The antibody in this handout covers a patch of its target where helices meet loops. The patch mixes acidic side chains, lysines, several tyrosines and a small greasy stretch of loop, so charge, polarity and aromatic packing all matter. The target is a deaminase from a Campylobacterota bacterium. Every structure and every binding outcome here comes from computation, not from an experiment.

Target sequence: MKFVTTSDAPAAIGPYSQAVIAHGLVYTSGQLGLLPNGELADSSAGKQMYQIMKNLYYILDTAGSQLTDVIKTTIYLEDMRDFEEMNEIYTYHFKEHKPARTTIAVRSLPMGVKIMIDCVALAHTNADFG

Starting antibody, heavy then light variable domain: VH: EVQLQQSGAELVKPGASVKLSCTASGFTDNNIKIHWVKQRPEQGLEWIGRILLSSGNAKYDPKFQGKATITADTSSNTAYLQLSSLTSEDTAVYYCARIGEDNYWGQGTTLTVSS VL: DIVLTQSQKFMSTSVGDRVSVTCKASQNFGITVAWYQQKPGQSPKALIYSDSYRFSGVPDRFTGSGSGTDFTLTISNVQSEDLAEYFCQQDLLGRITFGGGTKLEIK

Predicted starting complex, target first:
């Protein structure tokens, strides 16, 4: 089991890791539209979604994975009215790759953000870690 | 003190290859990402690619595919930029950098390609 | 692919003036930009990230803003040491591009 840490994504501020690698899979924590320094990227759902994709990308990249290796995404929305904007940005970044996906609306998210996403991805390169 | 220390200036002949180095020091994390950037006076800053020092995984701008090879030595926290089949268009200053919110630039390495 | 265009290659101003350097993205994908200063003979130095956040040690006379595809670095109360070239930069999932640069001359 390996723990993933990168300064290119928001640092873990509690008892969790940005991601964990186990059994050839990368499990990310829920990513928010925060800059790596922990500040909110923007109040809009669109810019938060863009920052989430950036955070996920860098965590996966550090773990020896990539967006085309993602097998499952879980999307938490504060308000389902942001679905279309989220989905447009999601589609742009995943392109033809279609992970299994769950999208739900929730009563609240940490720090009052509008979107949170976690994912599971394949980890490809044991040689790159050692 | 966080530093990116680059290798010295190079004067090379057309058709040759060159390997530039960038050593990272003073960083506390294990997953250092190093970017390479080319600067010519008329062309501004051009991103070449980047490497994760921990894994050796490199990614490139398509413009530099086949021209540039980025490698790493994880034991020394050193990134390398190899440029092949050199021409006068490769004459430039080459920077290594941390880009993002943790932003540090090396001093630059001048490469001159001349007969 | 996103192209960043800085339409003004040269700008001239005087100490105490207010000047704005512009940067336009070719497409609106919710990107943000960073701004860099490069003084003659020096490496680039980051000033602003995520449109409007200043790096530590950057004077508050440097402010950034952005909306849609239009991004601006504003220098208020220009000082003689602000003589430099200014670049915008974006990061689209690890693929980085820079604007062409704007040279600021100070009288």
């Amino acid at each position: 089991m390996k723990f993933v840490t990168t300064s290119d994504a928001p640092a873990a501020i509690g008892p969790y890791s940005q991601a964990v690698i186990a059994h050839g899979l990368v499990y990310t924590s829920g990513q928010l539209g925060l800059l790596p320094n922990g500040e909110l990227a923007d109040s809009s759902a669109g810019k938060q979604m863009y920052q989430i994709m950036k955070n996920l990308y860098y965590i996966l990249d550090t773990a020896g994975s990539q967006l085309t290796d993602v097998i499952k995404t879980t999307i938490y929305l504060e308000d389902m009215r942001d679905f279309e904007e989220m989905n447009e940005i999601y589609t742009y970044h995943f392109k033809e790759h279609k992970p299994a996906r769950t999208t739900i609306a929730v009563r609240s998210l940490p720090m009052g953000v509008k979107i949170m996403i976690d994912c599971v991805a394949l980890a490809h390169t044991n040689a790159d870690f050692g | 003190e966080v530093q990116l220390q680059q290798s010295g200036a190079e004067l090379v002949k057309p058709g040759a290859s060159v390997k530039l180095s960038c050593t990272a020091s003073g960083f506390t994390d294990n997953n250092i990402k190093i970017h390479w950037v080319k600067q010519r006076p008329e062309q501004g800053l051009e991103w070449i690619g980047r490497i994760l020092l921990s894994s050796g995984n490199a990614k490139y701008d398509p413009k530099f595919q086949g021209k540039a090879t980025i490698t790493a030595d994880t034991s020394s926290n050193t990134a390398y930029l190899q440029l092949s089949s050199l021409t006068s268009e490769d004459t430039a200053v080459y920077y290594c950098a941390r880009i993002g919110e943790d932003n540090y630039w090396g001093q630059g390495t001048t490469l001159t390609v001349s007969s | 692919d996103i192209v960043l265009t800085q339409s003004q290659k040269f700008m001239s101003t005087s100490v105490g003036d207010r000047v704005s350097v512009t940067c336009k993205a070719s497409q609106n994908f919710g990107i943000t930009v960073a701004w860099y200063q490069q003084k003659p003979g020096q490496s680039p130095k980051a000033l602003i990230y995520s449109d409007s956040y200043r790096f530590s040690g950057v004077p508050d006379r440097f402010t950034g803003s952005g909306s849609g595809t239009d991004f601006t670095l504003t220098i208020s109360n220009v000082q003689s040491e602000d003589l430099a070239e200014y670049f915008c930069q974006q990061d689209l999932l690890g693929r980085i591009t820079f604007g062409g640069g704007t040279k600021l001359e100070i009288k």

Residues are numbered sequentially along each chain, not by an antibody numbering scheme. Binder residues are always marked heavy or light; the rest belong to the target. In the starting model, the heavy chain sits over the target's Thr5 to Asp8 loop and over Tyr57 and Asp61. The light chain covers the Leu35 to Ala41 loop and the helices carrying Lys47, Tyr50, Lys54 and Tyr92. Each variant is compared with the parent, meaning the best design so far. A variant predicted to be better becomes the new parent; otherwise its mutations are dropped.

Variant 1: heavy S55G, light D91G

Q: Heavy Ser55, in CDR-H2, has no steady target contact. Light Asp91, in CDR-L3, packs against Lys54, hydrogen-bonds to Tyr58 and makes a backbone hydrogen bond to Tyr50. Sort S55G plus D91G into one of three predicted bins: stronger binder, weaker binder, or no change.

A: Weaker binder, by a large predicted margin. The parent stays. The model no longer places the binder with confidence, so no new contacts can be read. A likely factor is that glycine has no side chain to replace light Asp91's contacts, but the two mutations are not separated.

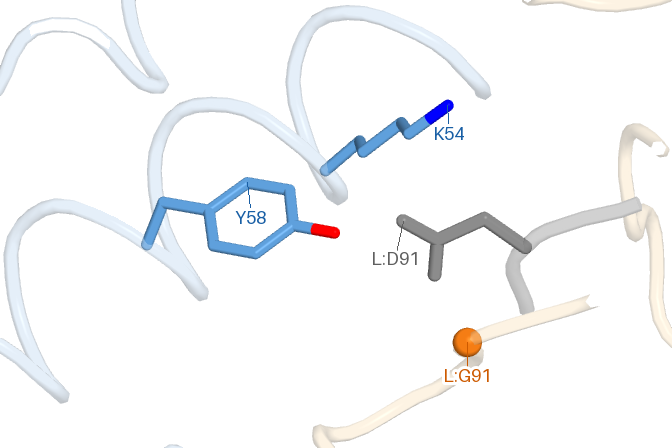
Close-up of light D91G, old side chain gray, new residue orange, with the target's Lys54 and Tyr58 in blue. Here and below, any dashes link polar atoms that lie close in one sampled model; the discussion ignores those that don't recur across predictions.

Variant 2: light I31V, T32S, Y53H

Q: Light Ile31 packs on Tyr50 and light Thr32 on Lys47, both from CDR-L1. Light Tyr53, in CDR-L2, packs on Leu35 and Glu39 and hydrogen-bonds to the backbone of Leu40. Characterise the predicted binding outcome of I31V, T32S and Y53H together.

A: Unchanged binding, as far as the prediction can tell. The parent stays. Light Val31 now makes a backbone hydrogen bond to Lys47, light Ser32 has no steady contact, and light His53 packs on Leu35 and hydrogen-bonds to Glu39. Gains and losses in CDR-L3 accompany these changes. Perhaps they balance because each new side chain stays modest in size and uncharged or only weakly basic.

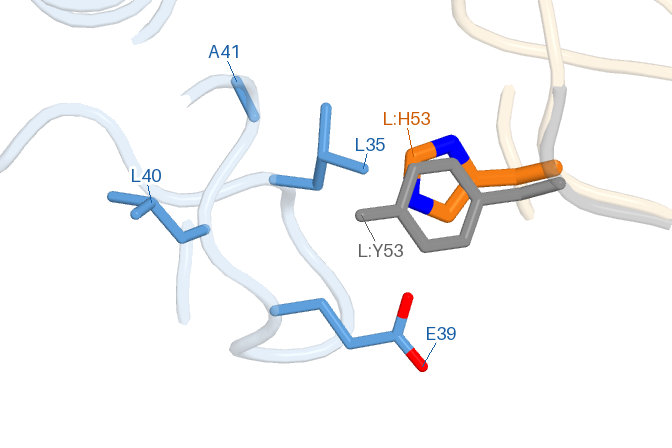
Close-up of light Y53H beside the target's Leu35, Glu39, Leu40 and Ala41.

Variant 3: heavy R50S, heavy E101I, light T32R

Q: Heavy Arg50, in CDR-H2, hydrogen-bonds to Tyr57 and forms a salt bridge with Asp61. Heavy Glu101, in CDR-H3, packs on Pro36, and light Thr32 packs on Lys47. Consider R50S, E101I and T32R. Do they raise, lower, or preserve predicted binding to the target?

A: They lower it, and the predicted drop is large. The parent stays. The binder's placement is too uncertain to read contacts. Serine is short and neutral, so it probably cannot replace heavy Arg50's salt bridge; how much each mutation costs is unknown.

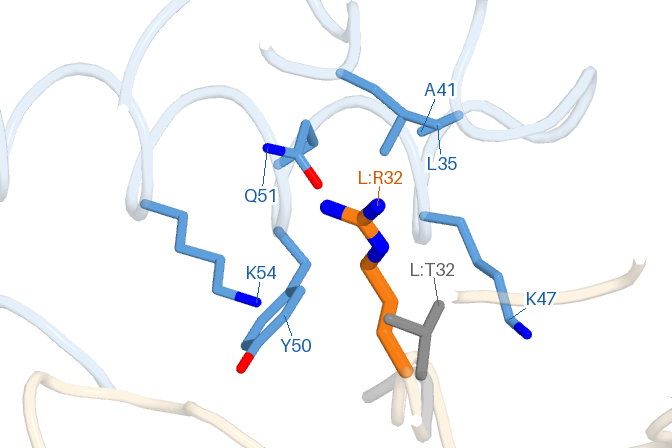
Close-up of light T32R, laid onto the earlier design's pose, near the target's Lys47, Tyr50 and Lys54.

Variant 4: light S50R, light L93E

Q: Light Ser50, in CDR-L2, packs on Leu35. Light Leu93, in CDR-L3, packs on Met53, Lys54, Tyr57 and His93. Do S50R and L93E leave the predicted affinity of the binder intact?

A: No, predicted affinity drops, and by a lot. The parent stays. Again the model gives no trustworthy placement. Glutamate probably suits light Leu93's partly greasy pocket poorly because it is charged, though S50R may share the blame.

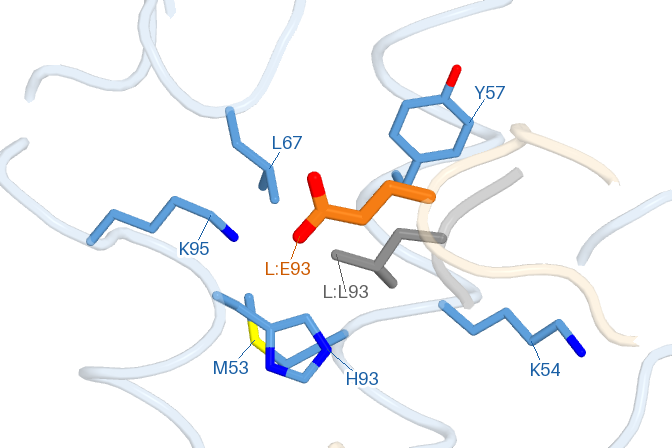
Close-up of light L93E near the target's Met53, Lys54, Tyr57 and His93.

Variant 5: heavy G100N, light Y53K, light L92Y

Q: Heavy Gly100, in CDR-H3, has no steady target contact. Light Tyr53 packs on Leu35 and Glu39 and bonds to the backbone of Leu40, while light Leu92, in CDR-L3, packs on Tyr92. Could you be kind and say whether, after G100N, Y53K and L92Y, the binder is predicted to attach to the target better than before?

A: Yes, it is predicted to attach better. All three mutations are carried forward. Heavy Asn100 hydrogen-bonds to Tyr58. Light Lys53 keeps its contacts with Leu35 and Leu40. Light Tyr92 packs on Tyr50, Tyr92 and His93 and bonds to the backbone of Tyr92. The added aromatic ring among these aromatic residues plausibly helps, but the gain belongs to the trio.

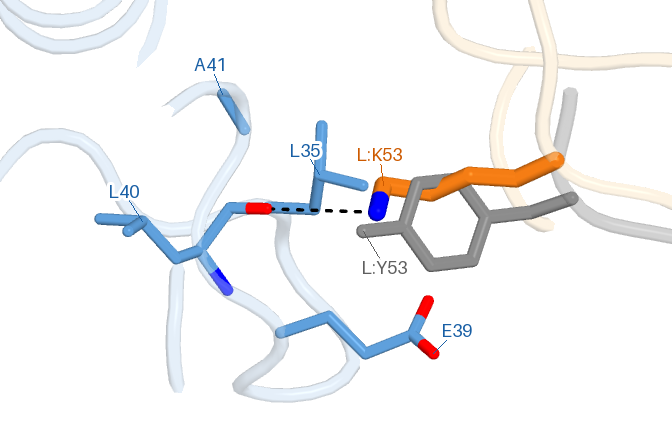
Close-up of light Y53K against the target's Leu35, Glu39, Leu40 and Ala41.

Variant 6: heavy E101T, heavy N103D

Q: Both residues lie in CDR-H3. In the new parent, heavy Glu101 packs on Pro36 and hydrogen-bonds to Asn37; heavy Asn103 has no steady contact. Would ordering E101T and N103D give me a better predicted binder than I have now?

A: Yes, a better binder, according to the prediction. Both mutations are carried forward. Heavy Thr101 now packs on Ser7 and hydrogen-bonds to Asp8, while heavy Asp103 still has no steady contact. One likely reason is that threonine, unlike glutamate, carries no negative charge to repel Asp8. The share owed to N103D is unknown.

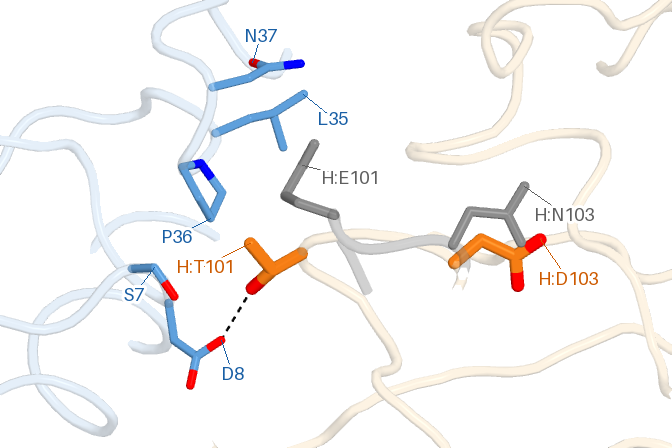
Close-up of heavy E101T and N103D near the target's Ser7, Asp8, Pro36 and Asn37.

Variant 7: light T32Y, light S50R

Q: Light Thr32 packs on Lys47. Light Ser50 packs on Leu35 and hydrogen-bonds to the backbone of Ala41. Sort T32Y plus S50R into one of three predicted bins: stronger binder, weaker binder, or no change.

A: Weaker binder, with a large predicted loss. The parent stays. No reliable placement emerges, so the new contacts are unknown. Both replacements are much bulkier than the originals, which may be hard to accommodate here; the pair is not separated.

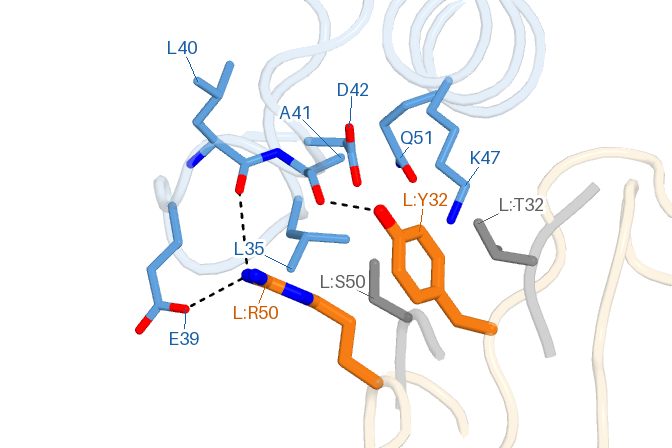
Close-up of light T32Y and S50R around the target's Leu35, Ala41 and Lys47.

Variant 8: light Y49F

Q: Light Tyr49, a framework residue beside CDR-L2, packs on Leu35 and hydrogen-bonds to Asn37 and Glu39. Characterise the predicted binding outcome of Y49F.

A: Unchanged binding, in the model's estimate. The parent stays. Light Phe49 still packs on Leu35 but has no hydroxyl for the two hydrogen bonds. Light Lys53 gains a salt bridge with Glu39, which may compensate.

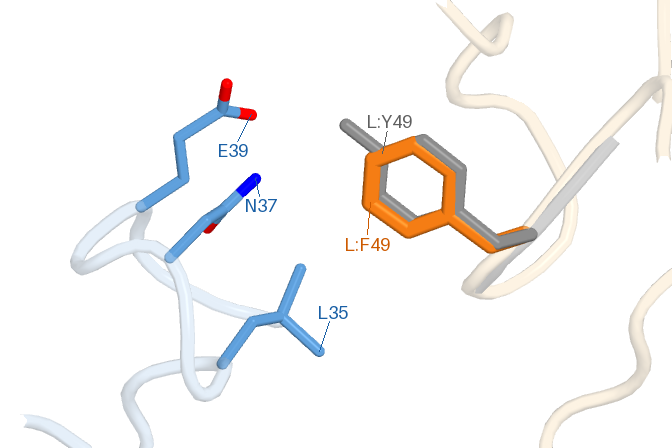
Close-up of light Y49F beside the target's Leu35, Asn37 and Glu39.

Variant 9: light F29M

Q: Light Phe29, in CDR-L1, packs on Tyr92. Consider F29M. Does it raise, lower, or preserve predicted binding to the target?

A: It lowers it, a plain predicted loss. The parent stays. Light Met29 still packs on Tyr92, so the contact itself survives. The likely difference is aromaticity: methionine is greasy but has no ring to set against the tyrosine.

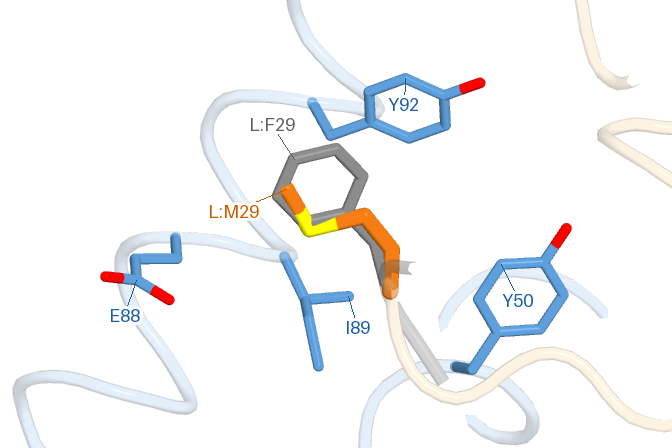
Close-up of light F29M near the target's Tyr50, Glu88, Ile89 and Tyr92.

Variant 10: heavy R98E

Q: Heavy Arg98, in CDR-H3, hydrogen-bonds to Ser7. Does R98E leave the predicted affinity of the binder intact?

A: Yes, predicted affinity is roughly intact. The parent stays. Heavy Glu98 brings a negative charge close to Asp8, and heavy Thr101 loses its contacts with Ser7 and Asp8. Against that, heavy Asn100 gains a hydrogen bond to Asp8 and heavy Arg50 one to Tyr57. These new bonds may offset the repulsion.

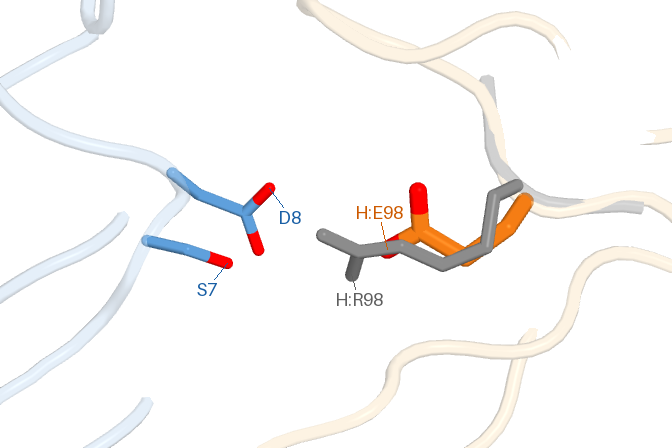
Close-up of heavy R98E next to the target's Ser7 and Asp8.

Variant 11: heavy N31E, light S50R

Q: Heavy Asn31, in CDR-H1, hydrogen-bonds to the backbone of Thr5 and packs on Thr62. Light Ser50 packs on Leu35 and bonds to the backbone of Ala41. Could you be kind and say whether, after N31E and S50R, the binder is predicted to attach to the target better than before?

A: No, it is predicted to attach far less well. The parent stays. The model cannot settle on a placement, so new contacts stay unknown. The size and charge of arginine at light 50 may again be a burden, but N31E could contribute as much.

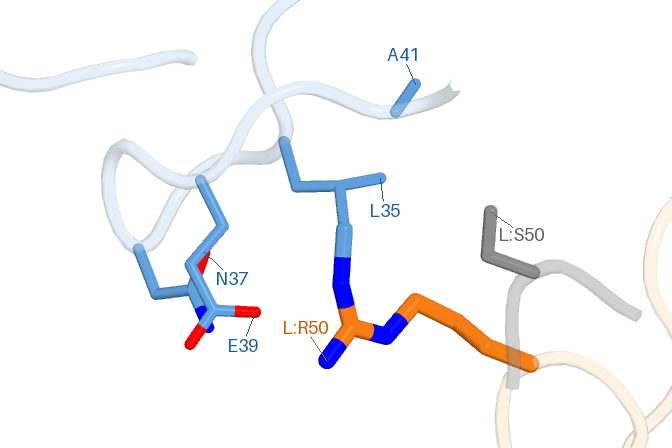
Close-up of light S50R near the target's Leu35, Asn37, Glu39 and Ala41.

Variant 12: light G94S

Q: Light Gly94, in CDR-L3, only grazes Tyr57 and Tyr58. Would ordering G94S give me a better predicted binder than I have now?

A: No, a much worse binder, by the prediction. The parent stays. Light Ser94 packs on Tyr57, which looks like a small gain, so the contacts do not explain the result. As a single mutation, though, it ties the predicted loss to this position.

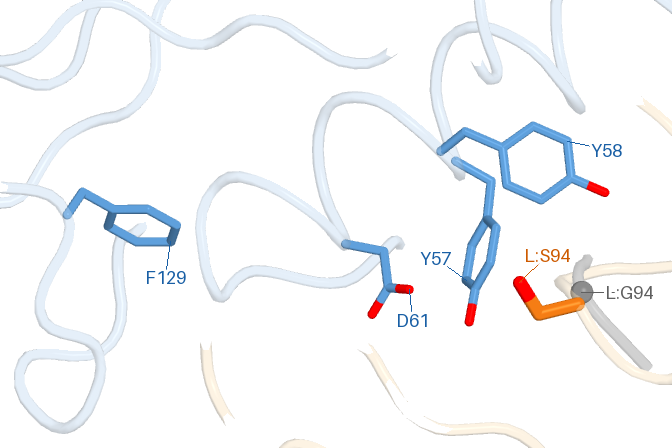
Close-up of light G94S near the target's Tyr57, Tyr58 and Asp61.

Variant 13: heavy K33R

Q: Heavy Lys33, in CDR-H1, forms a salt bridge with Asp8 and packs on Tyr58. Sort K33R into one of three predicted bins: stronger binder, weaker binder, or no change.

A: Stronger binder, as predicted. The mutation is carried forward. Heavy Arg33 keeps the old contacts and adds a salt bridge with Asp61, plus hydrogen bonds to Thr6, Thr62 and the backbone of Tyr58. Arginine keeps the positive charge and offers more hydrogen-bonding groups than lysine, which probably accounts for the gain.

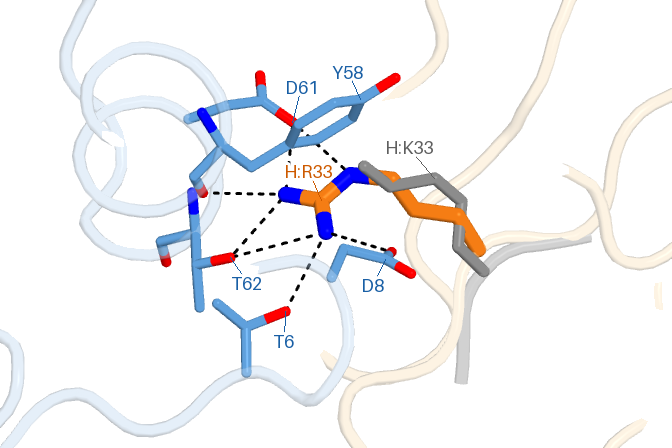
Close-up of heavy K33R among the target's Thr6, Asp8, Tyr58, Asp61 and Thr62.

Variant 14: heavy R33N, heavy R98Y, light D91F

Q: Heavy Arg33 has the contacts just described. Heavy Arg98 hydrogen-bonds to Ser7 and now forms a salt bridge with Asp8. Light Asp91 packs on Lys54 and Tyr58 and hydrogen-bonds to Tyr58. Characterise the predicted binding outcome of R33N, R98Y and D91F.

A: Badly impaired binding, on the model's reckoning. The parent stays. Heavy Asn33 keeps only a hydrogen bond to Asp8, and heavy Tyr98 keeps the one to Ser7. Light Phe91 packs on Lys54, Tyr57 and Tyr58 and makes a backbone hydrogen bond to Tyr50. Losing two positive charges beside acidic residues is a likely cause, but D91F is not isolated.

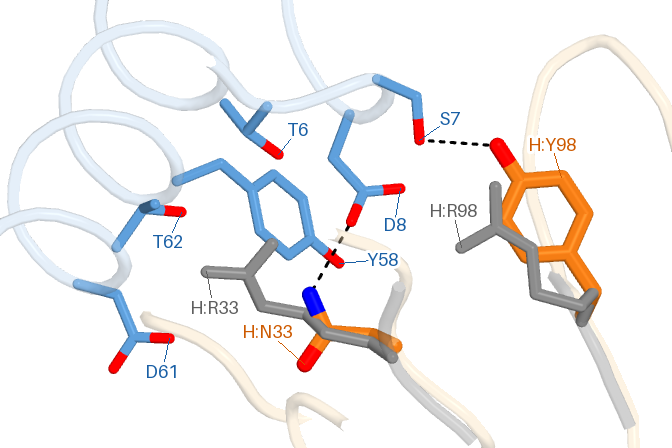
Close-up of heavy R33N and R98Y near the target's Ser7, Asp8, Tyr58 and Asp61.

Variant 15: heavy R33K, light D91N

Q: Heavy Arg33 bridges Asp8 and Asp61 and hydrogen-bonds around them; light Asp91 packs on Lys54 and Tyr58 and bonds to Tyr58. Consider R33K with D91N. Do they raise, lower, or preserve predicted binding to the target?

A: They lower it, with a large predicted drop. The parent stays. Heavy Lys33 keeps both salt bridges but loses the hydrogen bonds and the packing on Tyr58. Light Asn91 still bonds to Tyr58 but no longer packs on Lys54. Since R33K only undoes the previous gain, D91N probably adds to the loss, perhaps because it removes a negative charge near Lys54.

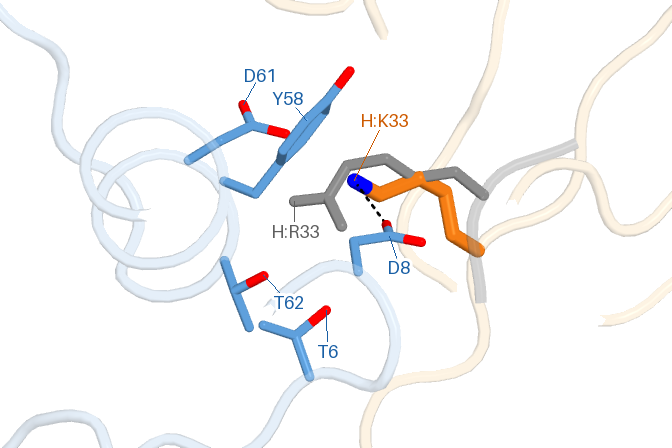
Close-up of heavy R33K near the target's Thr6, Asp8, Tyr58, Asp61 and Thr62.

The design to keep

The best design is variant 13, predicted to be far better than the starting antibody. It carries heavy K33R, G100N, E101T and N103D, and light Y53K and L92Y.

Final antibody, heavy then light variable domain: VH: EVQLQQSGAELVKPGASVKLSCTASGFTDNNIRIHWVKQRPEQGLEWIGRILLSSGNAKYDPKFQGKATITADTSSNTAYLQLSSLTSEDTAVYYCARINTDDYWGQGTTLTVSS VL: DIVLTQSQKFMSTSVGDRVSVTCKASQNFGITVAWYQQKPGQSPKALIYSDSKRFSGVPDRFTGSGSGTDFTLTISNVQSEDLAEYFCQQDYLGRITFGGGTKLEIK

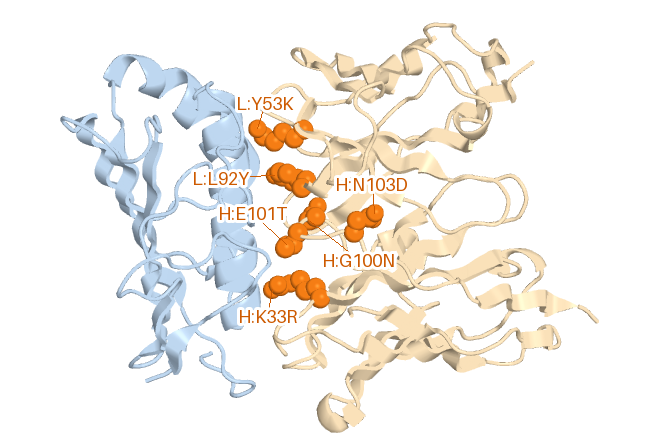
The whole final complex, target pale blue and binder pale orange, with the side chains that differ from the start shown as orange spheres.

What this target wants from a binder

On the heavy side, the predictions favor positive charge facing the target's Asp8 and Asp61. Heavy 33 is the clearest case: arginine is preferred to lysine there, and asparagine appears only in a much weaker combination. Heavy Arg50 also bridges Asp61 and looks worth keeping, though its loss was tried only in company. Heavy 98 is more forgiving, since glutamate is tolerated there. Small polar residues at heavy 100 and 101 appear in the favored design, each introduced alongside other changes.

On the light side, the predictions favor an aromatic ring at 29, facing the target's Tyr92, and tyrosine at 92 fits the same neighborhood. Glycine at 94 should stay, even though the contacts do not show why. Aspartate at 91 is best kept: glycine, phenylalanine and asparagine all sit in much weaker variants, though never alone. The same caution covers light Leu93, where glutamate was tried.

Avoid arginine at light 50, which recurs in three much weaker variants, always with a partner, and be wary of bulk at light 32. Light 49 and 53 leave more freedom: losing the hydroxyl at 49 costs little in the prediction, and 53 accepts lysine or histidine in the combinations tried.